Engineer: The target is holo-acyl-carrier protein synthase from Mycoplasmatota.

Target sequence: MNLGVDLVTISRFKNKNKEFIERLLSEEELVEFNKLDNEESKELFLARSWAIKEAIFKADNSYFKFNKINLIKINNEWNFKNFKISISHENDLLIAFVIKE

Starting minibinder sequence: SKISKMYKRKIRELIRLAKKYDPEAYEKFKNAKTKDELVDVFEDYLELLVQEAKETGDTYELKRQRQVANSVLWDLLDAGESFYNLFKEVIGNN

Co-folded model of the target and the binder:
């Protein structure tokens, strides 16, 4: 079954270096990331992107170039190609679950 | 440290898999001279593993090789030069 899950601690993404961020985020996502004006929202943005992309990679290892995965939020759902994506976060934990259809 | 031990375990597993299944890739890992070169070697290796899985069927062994390589690559990107130095230390002892 083509599925993936990733659990992260959001605060793990505090103070990530420029190279890490640029390898994680797509060009479009980097533009949105750079608009953020506080560290808490930046940490959440990175944690969410990482968890979803790691889960995608676990479901299909051909998606190892994370900055080529452009996550788009449509109708309050995160979308990429033929993946179904669900996230939940509470306090300092975030989980992403994906199914490749 | 605990983190250093965890990194070394991952690097050793990468080395074990590369030596077993792709000695040419092992030599490229060993011969990388900078962090940036090593990142490029990892990306090339991952691309080749993906291509092999498409051509010959995606076995457990190929999936394991990609998972370990991807994990080590992200540790390298996250920890930068300190991880690169550790990587060179561990691979130089093999």
């Amino acid at each position: 079954m083509n599925l993936g899950v990733d659990l992260v601690t959001i605060s793990r993404f505090k103070n990530k270096n420029k190279e890490f961020i640029e390898r994680l985020l797509s060009e479009e996502e980097l533009v949105e990331f750079n608009k953020l004006d506080n560290e808490e929202s930046k940490e959440l943005f990175l944690a969410r992107s990482w968890a979803i992309k790691e889960a995608i990679f676990k479901a299909d290892n051909s998606y190892f170039k994370f900055n080529k995965i452009n996550l788009i939020k449509i109708n309050n759902e995160w979308n990429f190609k033929n993946f179904k994506i669900s996230i939940s976060h509470e306090n300092d934990l975030l989980i992403a679950f994906v199914i490749k259809e | 440290s605990k983190i250093s031990k965890m990194y070394k375990r991952k690097i050793r597993e990468l080395i074990r898999l590369a030596k077993k299944y792709d000695p040419e890739a092992y030599e490229k890992f060993k011969n990388a001279k900078t962090k940036d070169e090593l990142v490029d070697v990892f990306e090339d290796y991952l691309e080749l593993l993906v291509q092999e899985a498409k051509e010959t069927g995606d076995t457990y062994e190929l999936k394991r090789q990609r998972q370990v390589a991807n994990s080590v690559l992200w540790d390298l990107l996250d920890a930068g030069e300190s991880f690169y130095n550790l990587f060179k230390e561990v691979i130089g002892n093999n």

Analyst: All the structures and binding outcomes discussed here are computed predictions, not measurements.

Engineer: What does Leu46Phe, in the binder's third helix, do?

Analyst: Predicted affinity falls. Leucine rests against the target's Phe64, and phenylalanine also reaches Phe57. Elsewhere, binder Asn70 gains a hydrogen bond to target Glu54, while binder Val50 loses target Ser62. The ring may fit less comfortably despite its reach. The starting design remains the incumbent.

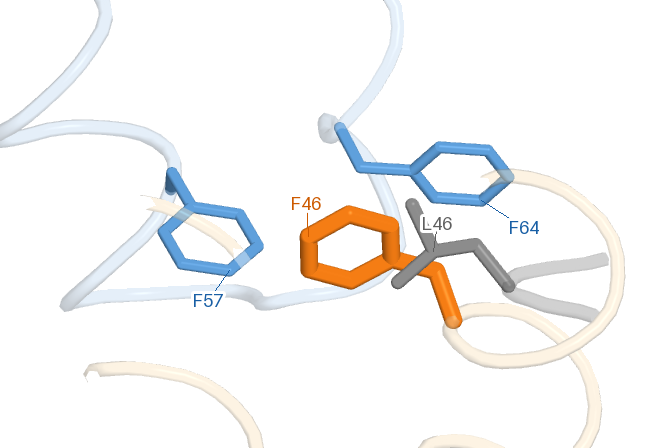
Leu46Phe is shown with the old side chain gray, the new one orange, and target Phe57 and Phe64 blue. Dashes in these pictures mark polar contacts in a single prediction; the text follows the consensus of the predictions, so the two can differ.

Engineer: And Trp74Val, in the fourth helix?

Analyst: That is a large predicted loss. Tryptophan nestles among the target's Phe20, Arg23, Leu24, Trp50 and Phe66, a mostly hydrophobic group. Valine is probably too small to fill that space, though the prediction cannot place this design reliably.

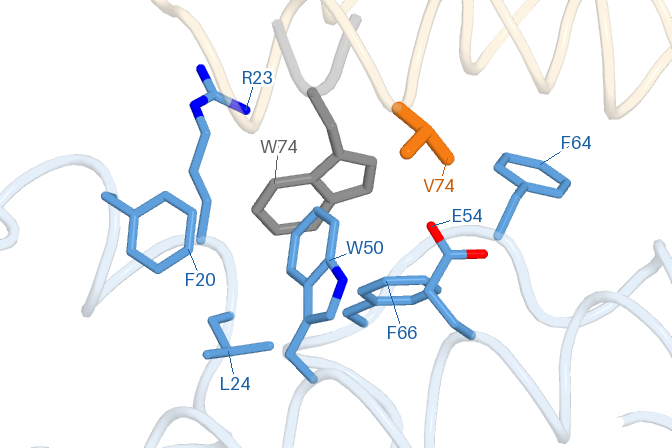
Trp74Val is shown amid target residues including Phe20, Arg23, Leu24, Trp50 and Phe66.

Engineer: How does Leu46Trp fare?

Analyst: It comes out far behind in the prediction. Tryptophan keeps target Phe64 and adds Phe57 and Asn61, but binder Val50 loses its contacts with target Ser62 and Phe64. The bulky ring plausibly props the next helical turn away from the surface.

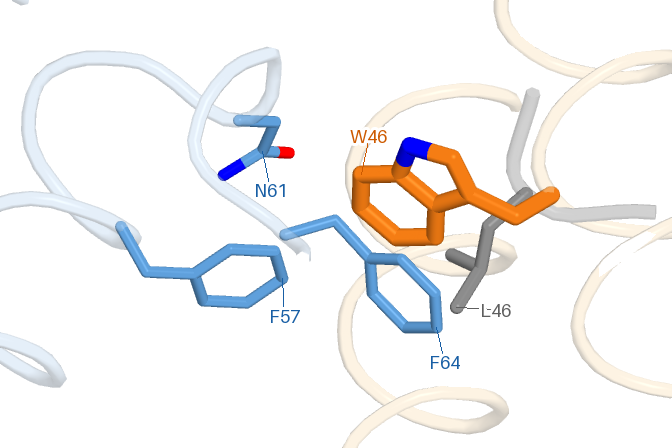
Leu46Trp appears beside target Phe57, Asn61 and Phe64.

Engineer: What about Trp74Ile?

Analyst: It is predicted to bind far worse. No dependable bound arrangement emerges, so its contacts are unknown. Isoleucine is hydrophobic, but a branched chain apparently cannot stand in for tryptophan's broad, flat rings.

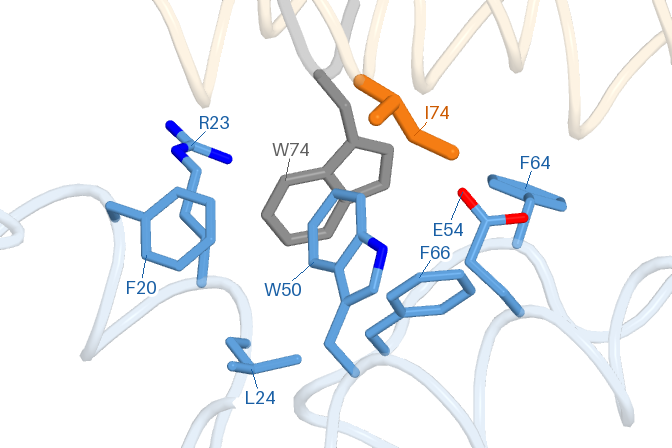
Trp74Ile appears with target residues including Phe20, Leu24, Trp50 and Phe66.

Engineer: Lys35Glu reverses a charge in the third helix. What follows?

Analyst: The design is a poorer predicted binder. Lysine's salt bridge to target Glu19 gives way to two neighbouring negative charges, which likely repel. Binder Leu77 also loses its backbone hydrogen bond to target Asn17.

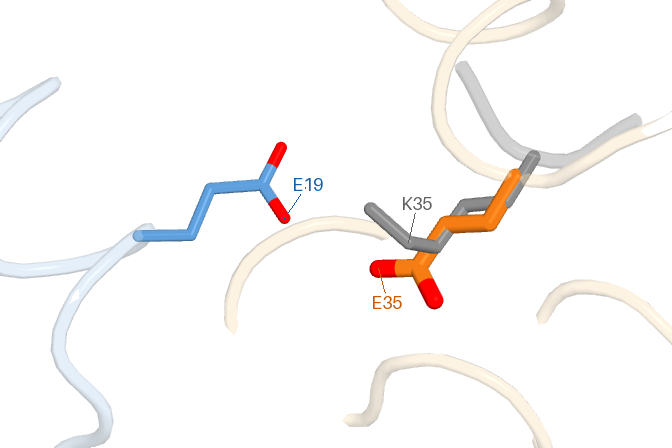
Lys35Glu is drawn next to target Glu19.

Engineer: What happens with Glu47Asp, in the same helix?

Analyst: Predicted affinity is about level. Glutamate lies against target Phe64, whereas the shorter aspartate forms a salt bridge with target Lys65. One interaction may offset the other, and the incumbent keeps Glu47.

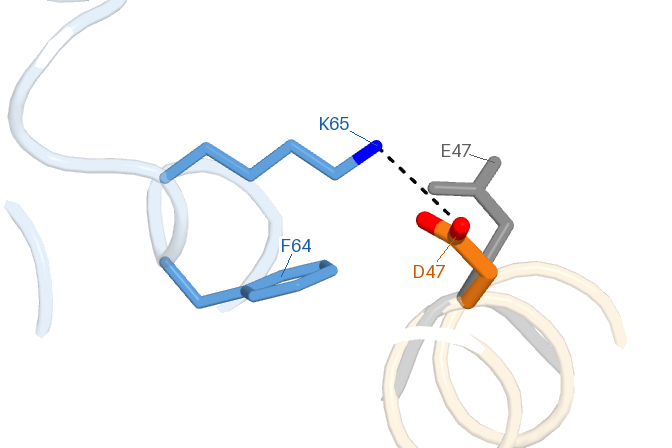
Glu47Asp is shown with target Phe64 and Lys65.

Engineer: And Asp78Gln, in the fourth helix?

Analyst: It brings a predicted loss. Aspartate touches the target's Lys16 and Phe20, with a salt bridge to Lys16 and a backbone hydrogen bond to Asn17. Neutral glutamine keeps Phe20 but only hydrogen-bonds to Lys16, and neither it nor binder Leu77 bonds to target Asn17. The negative charge seems to secure this stretch.

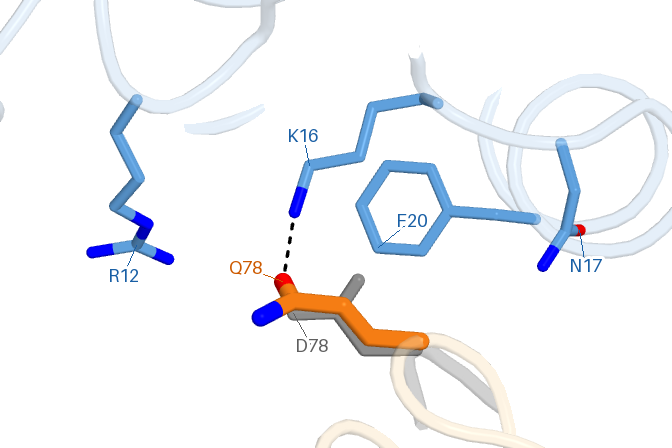
Asp78Gln sits among target Arg12, Lys16, Asn17 and Phe20.

Engineer: What does Glu52Lys, in the third helix, do?

Analyst: Predicted affinity rises, and this design becomes the incumbent. Neither side chain makes a lasting contact with the target, so the contacts do not explain the gain.

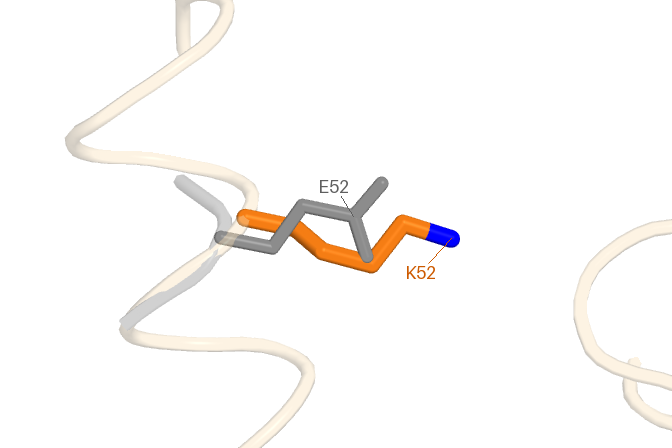
Glu52Lys is shown with no target residue close enough to draw.

Engineer: With Lys52 in place, how does Trp74Gln fare?

Analyst: Predicted affinity falls sharply. Glutamine retains target Trp50 and Phe66 but gives up Phe20, Arg23 and Leu24. Binder Leu77 and Asp78 lose contacts too. New salt bridges, from binder Asp40 to target Arg23 and binder Asp78 to target Arg12, apparently cannot compensate for a smaller, polar residue in a hydrophobic site.

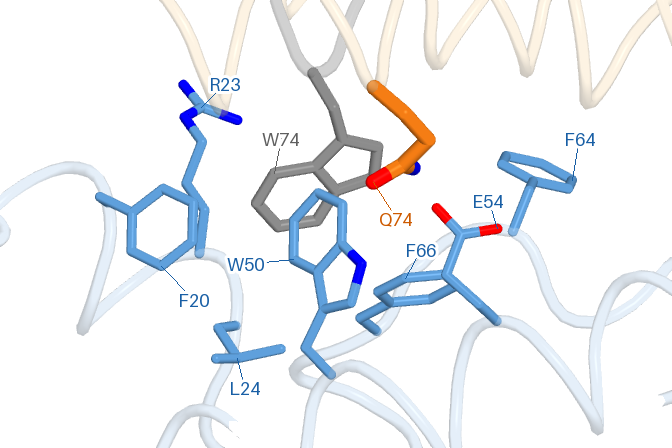
Trp74Gln is drawn with target residues including Phe20, Arg23, Trp50 and Phe66.

Engineer: And Trp74Phe?

Analyst: It is a far poorer predicted binder. Phenylalanine still meets target Phe20, Arg23, Trp50 and Phe66, missing only Leu24. That suggests the full size and shape of tryptophan matter, beyond being aromatic.

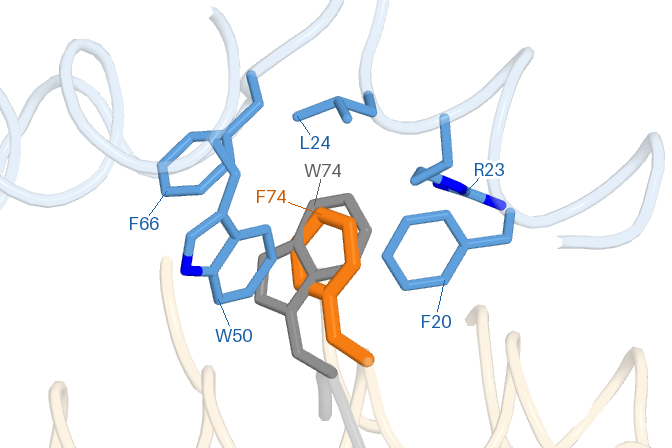
Trp74Phe appears among target Phe20, Arg23, Leu24, Trp50 and Phe66.

Engineer: What does Leu46Phe do alongside Lys52?

Analyst: It again comes out behind in the prediction. Here both leucine and phenylalanine touch only target Phe64, so the contacts give no clear cause, though a poorer fit remains plausible.

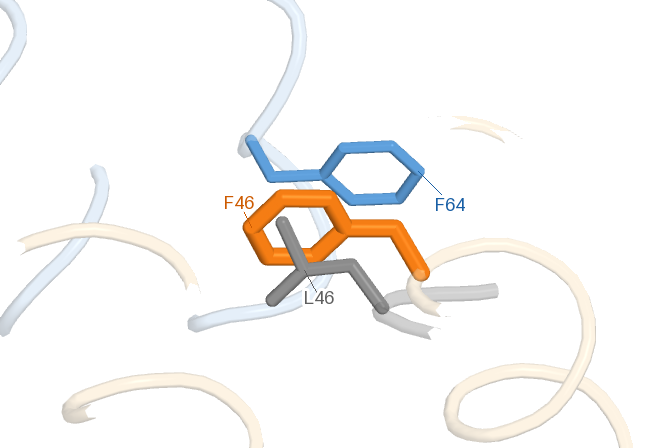
Leu46Phe is shown against target Phe64.

Engineer: What about Glu43Tyr, in the third helix?

Analyst: That is a predicted gain. Glutamate's salt bridge to target Arg23 goes, and tyrosine settles against target Phe64 and Lys65. Binder Asn70 also gains a hydrogen bond to target Glu54. Covering an aromatic ring and lysine's hydrocarbon stem may be worth more than the charge pair. Tyr43 joins Lys52 in the incumbent.

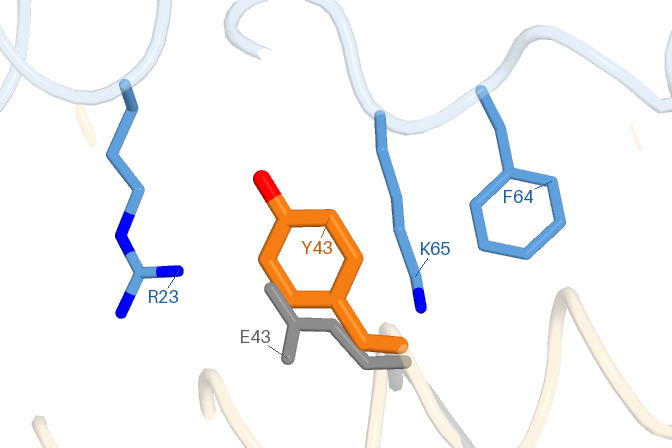
Glu43Tyr is drawn with target Arg23, Phe64 and Lys65.

Engineer: How does Trp74Glu compare?

Analyst: It is predicted to bind much worse. Of tryptophan's target partners only Trp50 remains, and glutamate sits against target Glu54, where like charges probably repel. Contacts shift elsewhere too: binder Asp36 and Asp78 gain salt bridges, while binder Leu77 loses target Asn17 and Glu19.

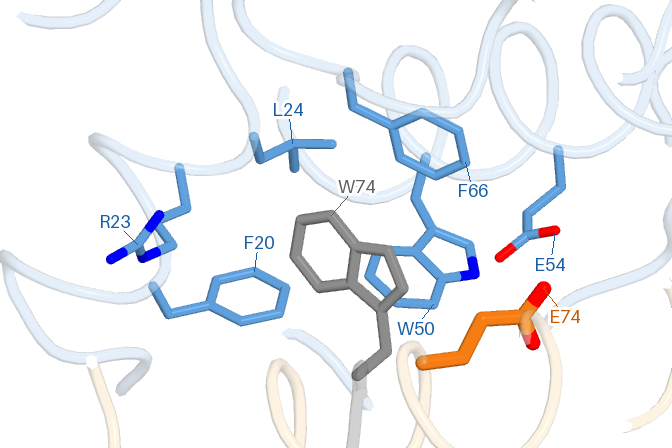
Trp74Glu is shown with target residues including Trp50, Glu54 and Phe66.

Engineer: And Gln67Tyr, in the fourth helix?

Analyst: The prediction is essentially a tie. Glutamine only grazes target Phe57, while tyrosine lies against Phe57 and Lys58, and binder Tyr43 picks up target Arg23. These added contacts bring no evident benefit, so Gln67 stays.

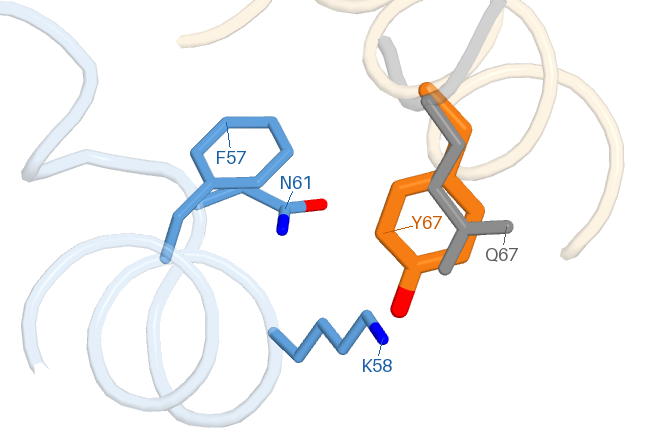
Gln67Tyr appears near target Phe57, Lys58 and Asn61.

Engineer: What comes of Tyr43Leu?

Analyst: Predicted affinity drops. Leucine holds on to target Phe64 but not Lys65, suggesting that tyrosine's longer ring helps by spanning both.

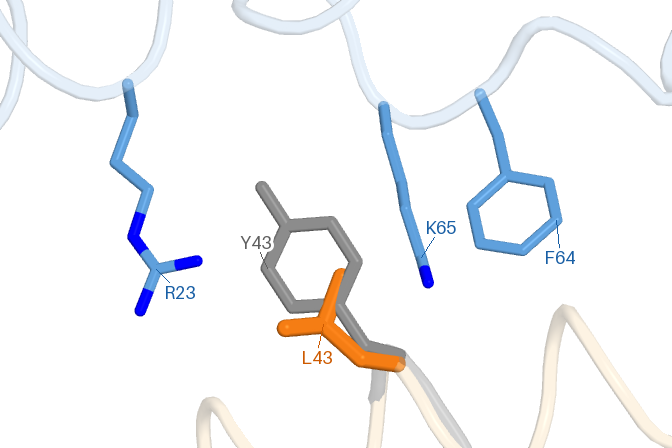
Tyr43Leu is shown beside target Arg23, Phe64 and Lys65.

Engineer: What about Tyr60Pro, in the fourth helix?

Analyst: Predicted binding hardly moves. Neither residue steadily touches the target. Proline often disrupts helices but seems tolerated here, and the incumbent is unchanged.

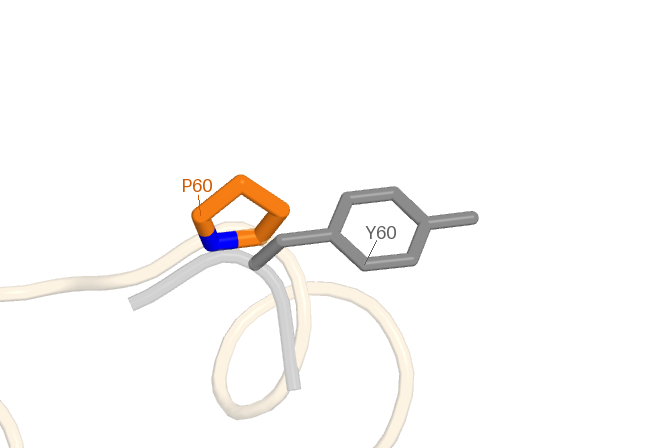
Tyr60Pro appears with no target residue within drawing distance.

Engineer: And Arg66Leu, further along that helix?

Analyst: It comes out ahead in the prediction and is carried forward. Arginine touches target Asn61 and hydrogen-bonds to it, whereas leucine keeps the contact without the bond. The contacts alone do not explain the gain, though a compact, uncharged side chain may cost less to immobilise and take out of water.

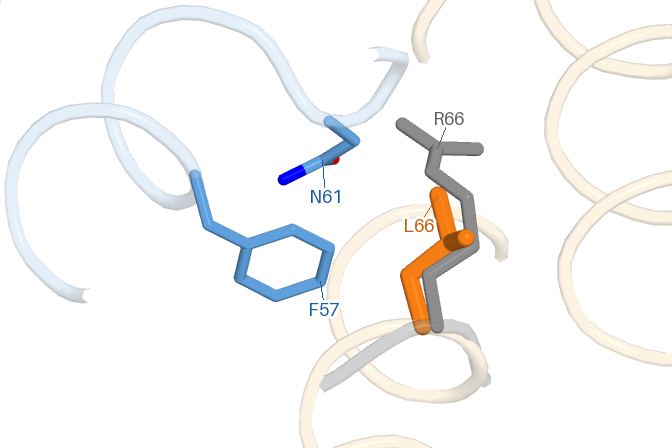
Arg66Leu is drawn with target Phe57 and Asn61.

Engineer: What does Lys52Ile do?

Analyst: Predicted affinity stays about the same, so Lys52 remains. Neither residue has a persistent target partner, and the tie suggests that a positive charge is not required here.

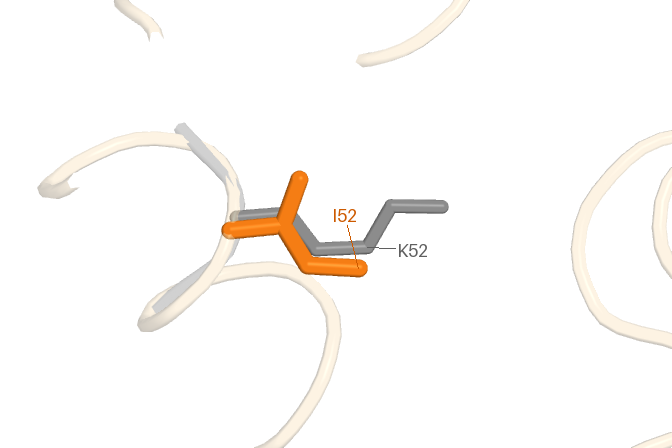
Lys52Ile is shown without any target residue near enough to include.

Engineer: Which design is best overall?

Analyst: The one combining Glu43Tyr, Glu52Lys and Arg66Leu. It is predicted to bind far better than the start, and its interface is modelled with confidence.

Final sequence: SKISKMYKRKIRELIRLAKKYDPEAYEKFKNAKTKDELVDVFYDYLELLVQKAKETGDTYELKRQLQVANSVLWDLLDAGESFYNLFKEVIGNN

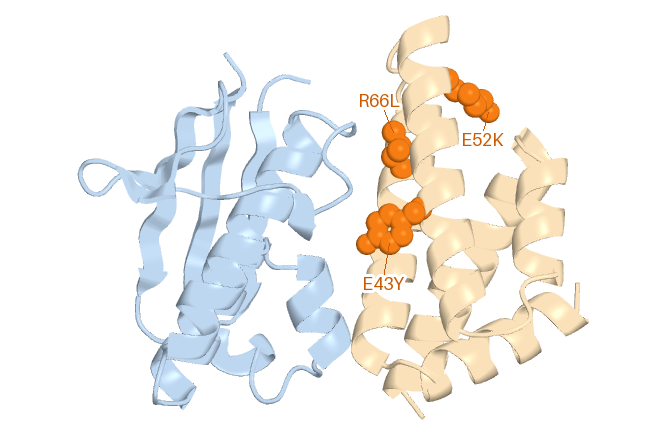
The whole final complex is shown with the target pale blue, the binder pale orange, and side chains that differ from the start as orange spheres.

Engineer: What does this target want from a binder?

Analyst: The predictions favor an interface built on the third and fourth helices, anchored by binder Trp74 among target Phe20, Arg23, Leu24, Trp50 and Phe66. Every replacement tried there, whether aliphatic, aromatic, polar or charged, is a large predicted loss.

Around target Phe64, they favor tyrosine at binder position 43, which also reaches target Lys65, and leucine rather than a bulky ring at binder position 46. Leucine is also preferred to arginine at binder position 66, beside target Asn61. Complementary charges appear to help, with binder Lys35 facing target Glu19 and binder Asp78 facing target Lys16.

The predictions argue against shrinking the anchor, crowding position 46, removing Asp78's charge, or adding acidic side chains near target Glu19 or Glu54.